The target is a DUF1845 domain-containing protein from Pseudomonas.

Target sequence: MAIQSPPSIDDFEGLRARSKGAVDTAVDYLIRIDNLLVRMGELLYVMQPFQSGRLAIDFNLHRGQTKPFIRVYRKLRAGKGKWTSTNVSHLGLTKRVKRSRDFEPNHKLMLVLCERITQLFVLRAHMLERLRVLIYGATKTLLHRDDELQELEALVGGMLERVEMKFEGQIEVE

Starting binder sequence: HDGLTDEEKFIRRFGRIIVRFLRAHGGDVSFLMPFLSPYNQELARELQSVVAEYPGYPEEEILDIFMERLRAAQ

Modelled complex:
């Protein structure tokens, strides 16, 4: 009997606090990941010679949000002095580390760095997906049910009002 | 009269990273040296010299001086 008591408002405040805390923590972690990626981009920049095939992390606007991209920079044909870049996947990034003579002094360090960059991109994508699923579920699914809840609240309120009026009428009988 | 070449832009951006590192680490680049390519080590040493000669100068002025020295050496 007593174990069927409905949850109190205090029970849901605890849930609200834990949920907010988890979201805040996830966002803080994403900020820390992006700050690390900025620093790792600086390391990439200084560890490689200014030669074709160098890797970079650039933060660019994409669909209204600034996000990191991994790029390979290549010199256009000899004599032009111009460079172009191509976005590349973070997966298998160590296979893109160049092995030419001018790249060789840092090759082992570049492999470690690129492996960690891959890991951060994977973690970043995972955390964003978790937040996206939460936001989408809360926003889209619940909005469709809001009208139904309002109708039920009005119905129940009306029924309670009618019960109260009957009780008041009975009290007046004496 | 043209602006910086792409390679000059790369070197200036490298220089900015090194100047910020130097200022955060008491004008000493030695912790960073193992992570630099040999050519970049030479550039970092020149930047260390410029920062030491012009203490308190704005970052962009340090980079201007550095780029002038680099052009003069070519």
């Amino acid at each position: 009997m007593a174990i069927q008591s409905p949850p109190s408002i205090d029970d849901f405040e605890g849930l609200r606090a834990r949920s907010k805390g988890a979201v805040d923590t996830a966002v803080d972690y994403l900020i820390r990941i992006d700050n690390l990626l900025v620093r790792m981009g600086e390391l990439l920049y200084v560890m490689q010679p200014f030669q074709s095939g160098r890797l970079a992390i650039d933060f660019n606007l994409h669909r209204g949000q600034t996000k990191p991209f991994i790029r390979v920079y290549r010199k256009l044909r000899a004599g032009k002095g111009k460079w172009t870049s191509t976005n590349v996947s973070h997966l298998g990034l160590t296979k893109r580390v160049k092995r030419s003579r001018d790249f060789e002094p840092n090759h082992k360090l570049m492999l470690v760095l690129c492996e960690r960059i891959t890991q951060l991109f994977v973690l970043r994508a995972h955390m964003l997906e978790r937040l996206r699923v939460l936001i989408y579920g809360a926003t889209k699914t619940l909005l469709h049910r809001d009208d139904e809840l309002q109708e039920l609240e009005a119905l129940v309120g009306g029924m309670l009002e009618r019960v109260e009026m009957k009780f008041e009428g009975q009290i007046e009988v004496e | 009269h043209d602006g910086l070449t792409d390679e000059e832009k790369f070197i200036r951006r490298f220089g900015r990273i090194i100047v910020r590192f130097l200022r955060a680490h008491g004008g000493d680049v030695s912790f960073l040296m193992p992570f630099l390519s040999p050519y970049n080590q030479e550039l970092a040493r020149e930047l260390q010299s410029v920062v030491a000669e012009y203490p308190g100068y704005p970052e962009e002025e340090i980079l201007d001086i550095f780029m002038e020295r680099l052009r003069a050496a070519q």

All structures and outcomes described here come from computation, and none has been measured in an experiment.

## Candidate 1: Phe10Asn and Ile17Tyr

With Phe10Asn and Ile17Tyr in the binder's first helix, this candidate scores far below the starting design, which remains the baseline. In that baseline, Phe10 lies against target Tyr45, Phe50, Tyr73 and Trp83, while Ile17 meets target Glu42, Tyr45 and Val46. The variant cannot be placed reliably, so its contacts are unknown. A small, polar asparagine probably suits the aromatic cluster poorly, though the tyrosine may share the blame.

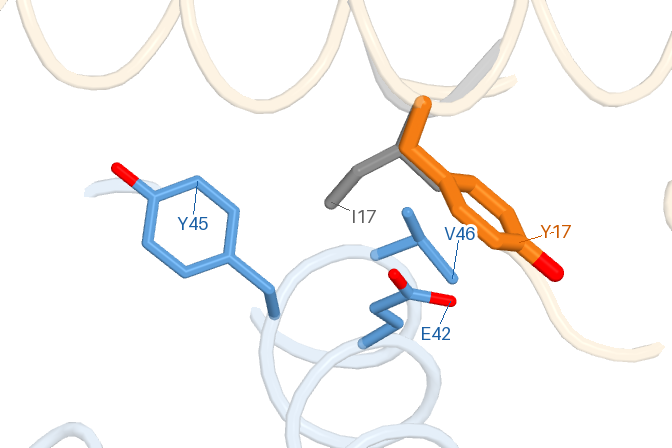
Ile17Tyr overlaid on the baseline pose near target Glu42, Tyr45 and Val46, with the old side chain in gray, the new one in orange and target residues in blue. The close-ups each come from a single predicted structure, whose polar contacts are dashed; the text goes by what most predictions agree on, which may be fewer bonds.

## Candidate 2: Arg13Leu

Arg13Leu, in the first helix, leaves the modelled interaction about as strong as before and is not kept. Leucine rests against target Tyr45 just as arginine does, which suggests that a nonpolar side chain can stand in for the arginine's hydrocarbon stem.

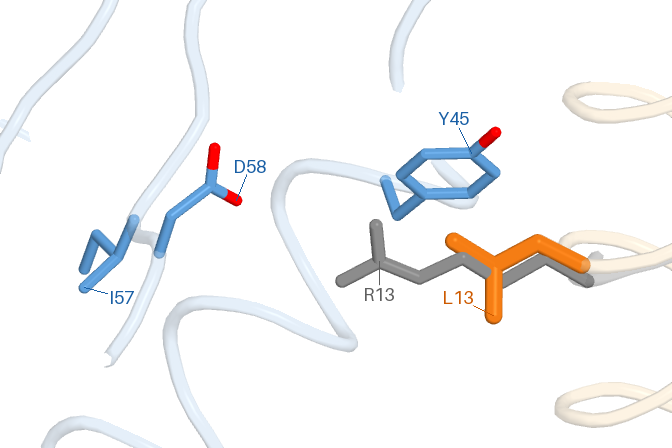
Arg13Leu beside target Tyr45, Ile57 and Asp58.

## Candidate 3: Ser37Pro

Ser37Pro, in the loop between the binder's second and third helices, brings a large predicted gain and becomes the baseline. Serine only grazes the target, whereas proline sits against target Met47, Gln48 and Pro49. Its ring adds nonpolar surface and restricts the backbone, and either effect could account for the gain.

The first helix adjusts too. Binder Glu7 now meets target Phe50 and Ile11 leaves it, while Phe10 loses its backbone hydrogen bond to target Tyr45 and its contact with Trp83.

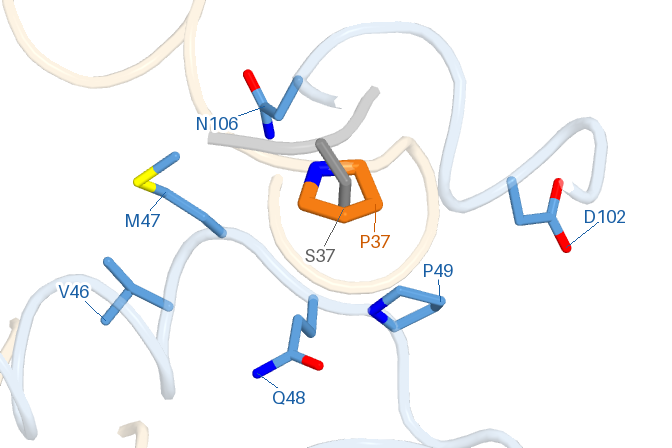
Ser37Pro among target Val46, Met47, Gln48, Pro49, Asp102 and Asn106.

## Candidate 4: Phe35Tyr and Leu36Gly

Pairing Phe35Tyr in the second helix with Leu36Gly in the following loop makes the design less likely to bind, by the model, and the baseline stands. Tyrosine preserves the phenylalanine's backbone hydrogen bond to target Asn106 and its contact with Leu109. Glycine, lacking a side chain, gives up the leucine's packing against target Val46, and binder Ile17 also loses Val46. Uncovering this valine is a plausible cause, although neither substitution is tested alone.

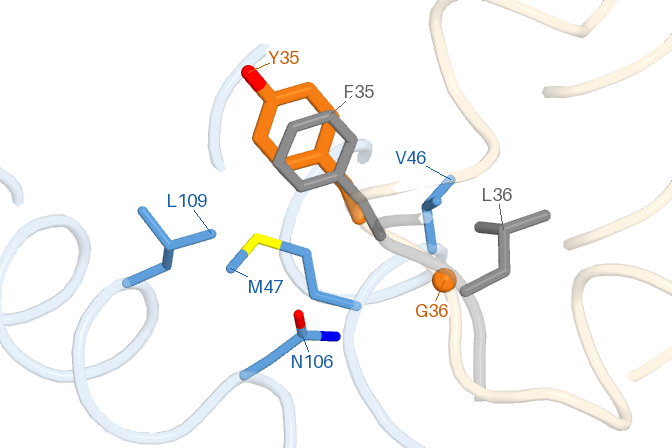
Phe35Tyr and Leu36Gly near target Val46, Met47, Asn106 and Leu109.

## Candidate 5: Phe14Trp and Arg20Tyr

The first-helix substitutions Phe14Trp and Arg20Tyr produce a large predicted loss and are dropped. Phe14 lies against target Tyr45 and Val46, whereas tryptophan meets Tyr45 and Phe50. Position 20 has little contact with the target in either form. Binder Ile17 again leaves target Val46, and Asn40 loses its hydrogen bond to that residue's backbone. The larger ring may push the binder off Val46, a cost that new contacts near the start of the helix apparently fail to offset.

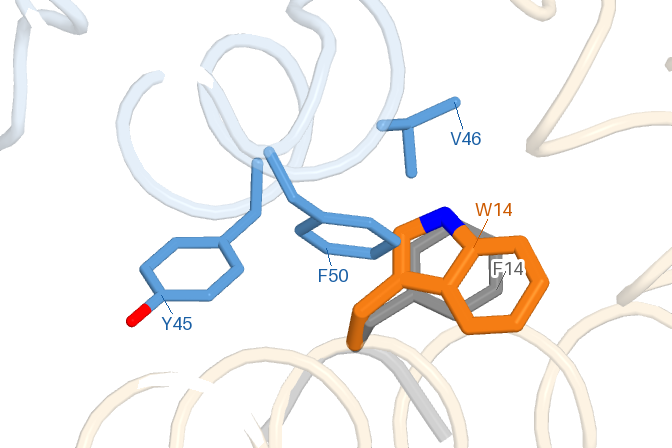
Phe14Trp with target Tyr45, Val46 and Phe50.

## Candidate 6: Arg13Val and Ile17Tyr

With Arg13Val and Ile17Tyr, a turn apart on the first helix, the modelled interaction gets weaker, so neither is kept. In the current baseline, Arg13 lies on target Tyr45, hydrogen-bonds to the Ile57 backbone and forms a salt bridge with Asp58. Valine retains only the Tyr45 contact. Tyrosine at 17 keeps target Glu42 and Val46 but loses Tyr45, and binder Asn40 shifts a hydrogen bond from the backbone of Val46 to that of Tyr45. Since leucine is tolerated at 13, the bulky tyrosine is the likelier cause, though valine's low helix propensity could contribute.

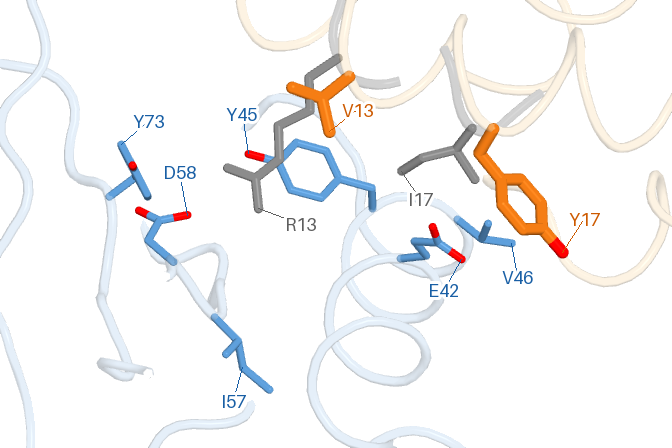
Arg13Val and Ile17Tyr alongside target Glu42, Tyr45, Val46, Ile57, Asp58 and Tyr73.

## Candidate 7: Arg13Ile and Leu36His

Arg13Ile in the first helix and Leu36His in the loop together score far below the baseline and are discarded. The model finds no dependable arrangement for this complex. Isoleucine cannot make the arginine's polar bonds to target Ile57 and Asp58, and histidine puts a polar ring where leucine covers target Val46. Either could matter, and this pairing cannot separate them.

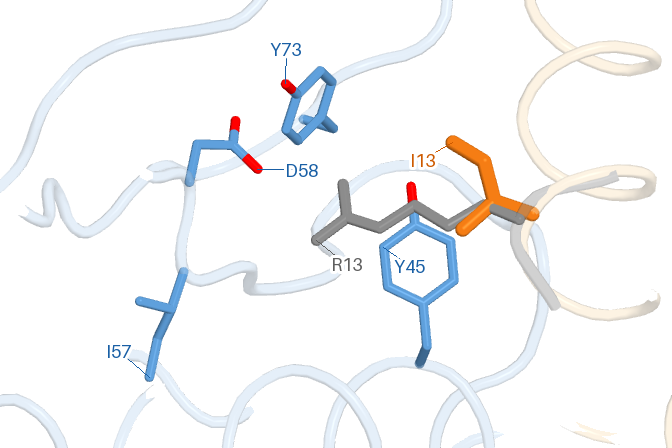
Arg13Ile near target Tyr45, Ile57, Asp58 and Tyr73.

## Candidate 8: Ile17Met and Phe35Trp

Carrying Ile17Met in the first helix and Phe35Trp in the second, this candidate is much less likely to bind, by the model, and the baseline holds. Its placement is too uncertain to yield contacts. Flexible methionine may fit target Glu42, Tyr45 and Val46 less snugly than isoleucine, or tryptophan may be too large for the phenylalanine's place on target Leu109.

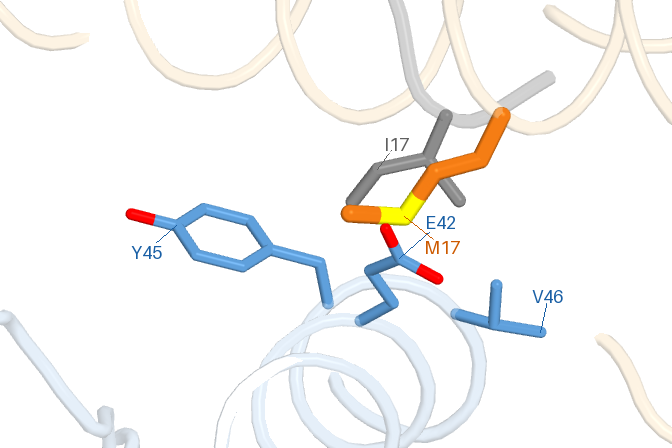
Ile17Met beside target Glu42, Tyr45 and Val46.

## Candidate 9: Glu7Val and Phe10Tyr

Glu7Val and Phe10Tyr, early in the first helix, score above the baseline and are carried forward with Pro37. Valine loses the glutamate's contact with target Phe50 and only brushes Trp83. Where Phe10 packs against target Tyr45 and Phe50, tyrosine reaches Phe50, Tyr73 and Trp83 and restores the backbone hydrogen bond to Tyr45. Binder Ile11, Phe14 and Leu43 also close around Phe50. Fuller burial of the target's aromatic cluster probably explains the gain, but the credit belongs to the pair.

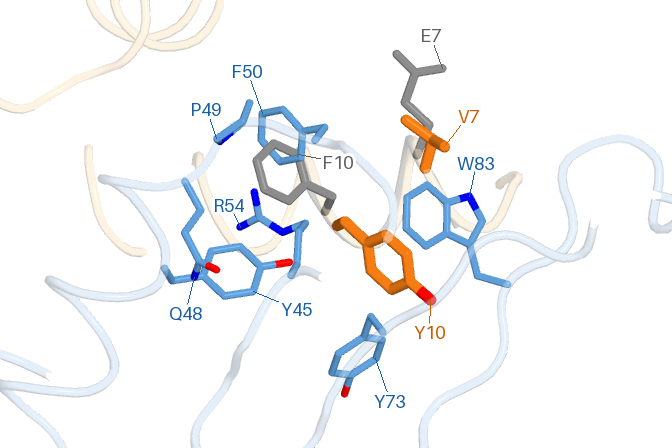
Glu7Val and Phe10Tyr with target residues including Tyr45, Phe50, Tyr73 and Trp83.

## Candidate 10: Arg13Met and Leu36Met

Arg13Met in the first helix and Leu36Met in the loop score level with the baseline and are not adopted. The methionines maintain the packing on target Tyr45 and Val46, respectively. The arginine's bonds to target Ile57 and Asp58 disappear, as do binder Tyr10's backbone hydrogen bond and Ile17's contact with Val46. The contacts do not explain why these losses cost so little, but the salt bridge appears dispensable.

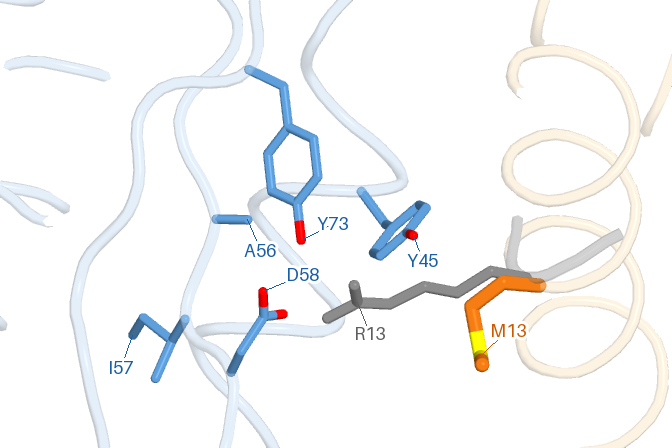
Arg13Met near target Tyr45, Ala56, Ile57, Asp58 and Tyr73.

## Candidate 11: Arg20Thr and Asn40Lys

When Arg20Thr in the first helix joins Asn40Lys in the third, the modelled interaction gets far weaker, and both are set aside. No trustworthy pose emerges. In the baseline, Arg20 has no consistent contact with the target, whereas Asn40 hydrogen-bonds to the backbone of target Val46 and Gln48. Suspicion therefore falls on the lysine, whose long, charged side chain is unlikely to reproduce the short amide's geometry.

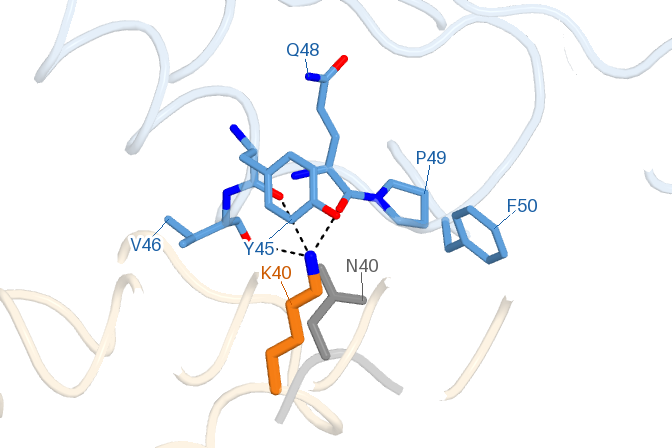
Asn40Lys with target Tyr45, Val46, Gln48, Pro49 and Phe50.

## Candidate 12: Val7Glu and Tyr10Leu

Val7Glu and Tyr10Leu, both in the first helix, give a predicted gain and form the new baseline. Leucine keeps the tyrosine's backbone hydrogen bond to target Tyr45 and its packing on Phe50, Tyr73 and Trp83, so these contacts need no aromatic ring on the binder.

Where valine hardly reaches the target, the restored glutamate forms a salt bridge with target Lys75 and lies against Gly81, with a hydrogen bond between their backbones. Binder Thr5 also meets Gly81. Glu7 lacks these contacts in the earlier baselines with Phe10, so the smaller leucine may let this end of the helix settle differently.

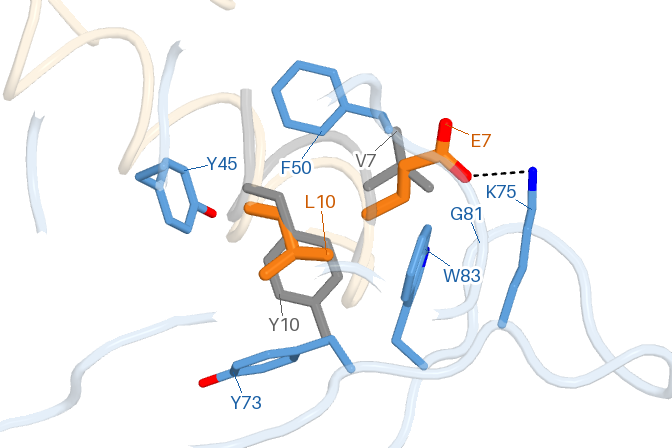
Val7Glu and Tyr10Leu among target Tyr45, Phe50, Tyr73, Lys75, Gly81 and Trp83.

## Candidate 13: Asp6Asn

Asp6Asn, at the start of the first helix, brings no clear predicted change, and aspartate stays. Asparagine keeps the backbone hydrogen bond with target Gly81 and the packing on Lys82 and Trp83. It loses the hydrogen bond to the Trp83 backbone, while binder Glu7 gains contact with that residue. The charge at position 6 thus seems to matter little.

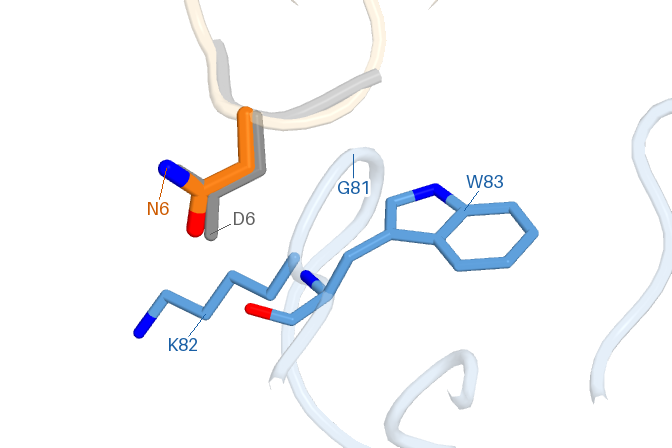
Asp6Asn beside target Gly81, Lys82 and Trp83.

## Candidate 14: Glu7Asp

With Glu7Asp in the first helix, the design is about as likely to bind, by the model, and glutamate is retained. The shorter aspartate still touches target Gly81 but loses the backbone bond to it and the Lys75 salt bridge, and binder Thr5 leaves Gly81. A new hydrogen bond from the aspartate to target Trp83 may compensate.

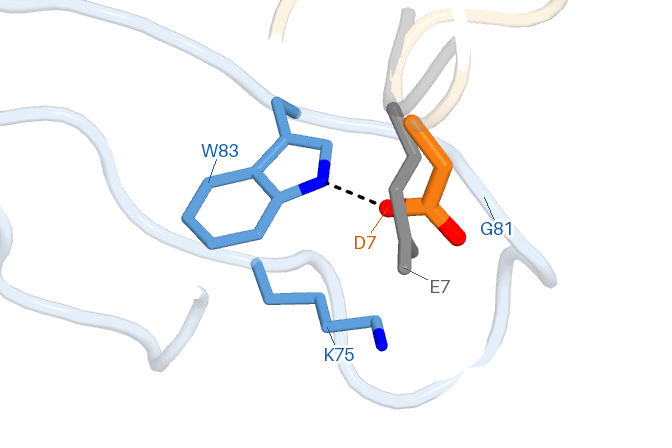
Glu7Asp near target Lys75, Gly81 and Trp83.

## Candidate 15: Leu10Met

Leu10Met, in the first helix, scores on a par with the baseline and is not taken forward. Methionine reproduces the leucine's contacts and also reaches target Arg54, with no evident benefit. The aromatic cluster seems to accept hydrophobic side chains of several shapes.

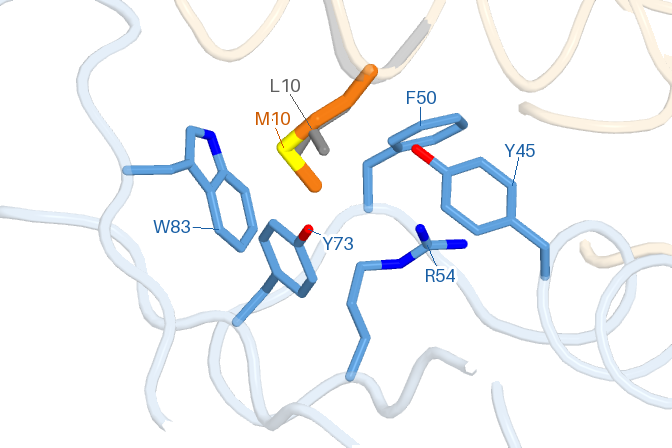
Leu10Met with target Tyr45, Phe50, Arg54, Tyr73 and Trp83.

## The best design and what the predictions favor

Candidate 12 is the best overall. It differs from the start by Phe10Leu and Ser37Pro, scores far above it, and has a confidently predicted interface.

Final binder sequence: HDGLTDEEKLIRRFGRIIVRFLRAHGGDVSFLMPFLPPYNQELARELQSVVAEYPGYPEEEILDIFMERLRAAQ

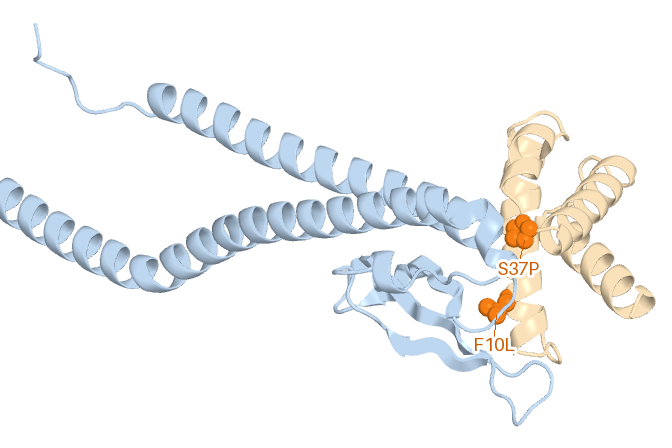
The whole final complex, with the target in pale blue, the binder in pale orange and the side chains from Phe10Leu and Ser37Pro as orange spheres.

The predictions favor a hydrophobic binder face over target Tyr45, Val46 and Phe50, supplied by Leu10, Ile11, Phe14 and Ile17 in the first helix, Leu36 in the loop, and Tyr39 and Leu43 in the third helix. Proline at 37, against target Met47 to Pro49, has the clearest support from a single substitution. Position 10 does best with leucine or methionine, which also reach target Tyr73 and Trp83. Asn40 offers a short amide to the target backbone, and Phe35 covers target Leu109.

The edges are more permissive in the model. Binder position 6 accepts aspartate or asparagine, and 7 either acidic residue. Position 13 accepts arginine, leucine or methionine against target Tyr45, the last tested together with methionine at 36.

The predictions disfavor designs with asparagine at 10, tryptophan at 14 or 35, tyrosine or methionine at 17, valine or isoleucine at 13, glycine or histidine at 36, or lysine at 40. Each of these warnings comes from paired substitutions, so individual blame is uncertain. Taken together, they argue for keeping target Val46 covered and its backbone hydrogen-bonded, without adding bulk around it.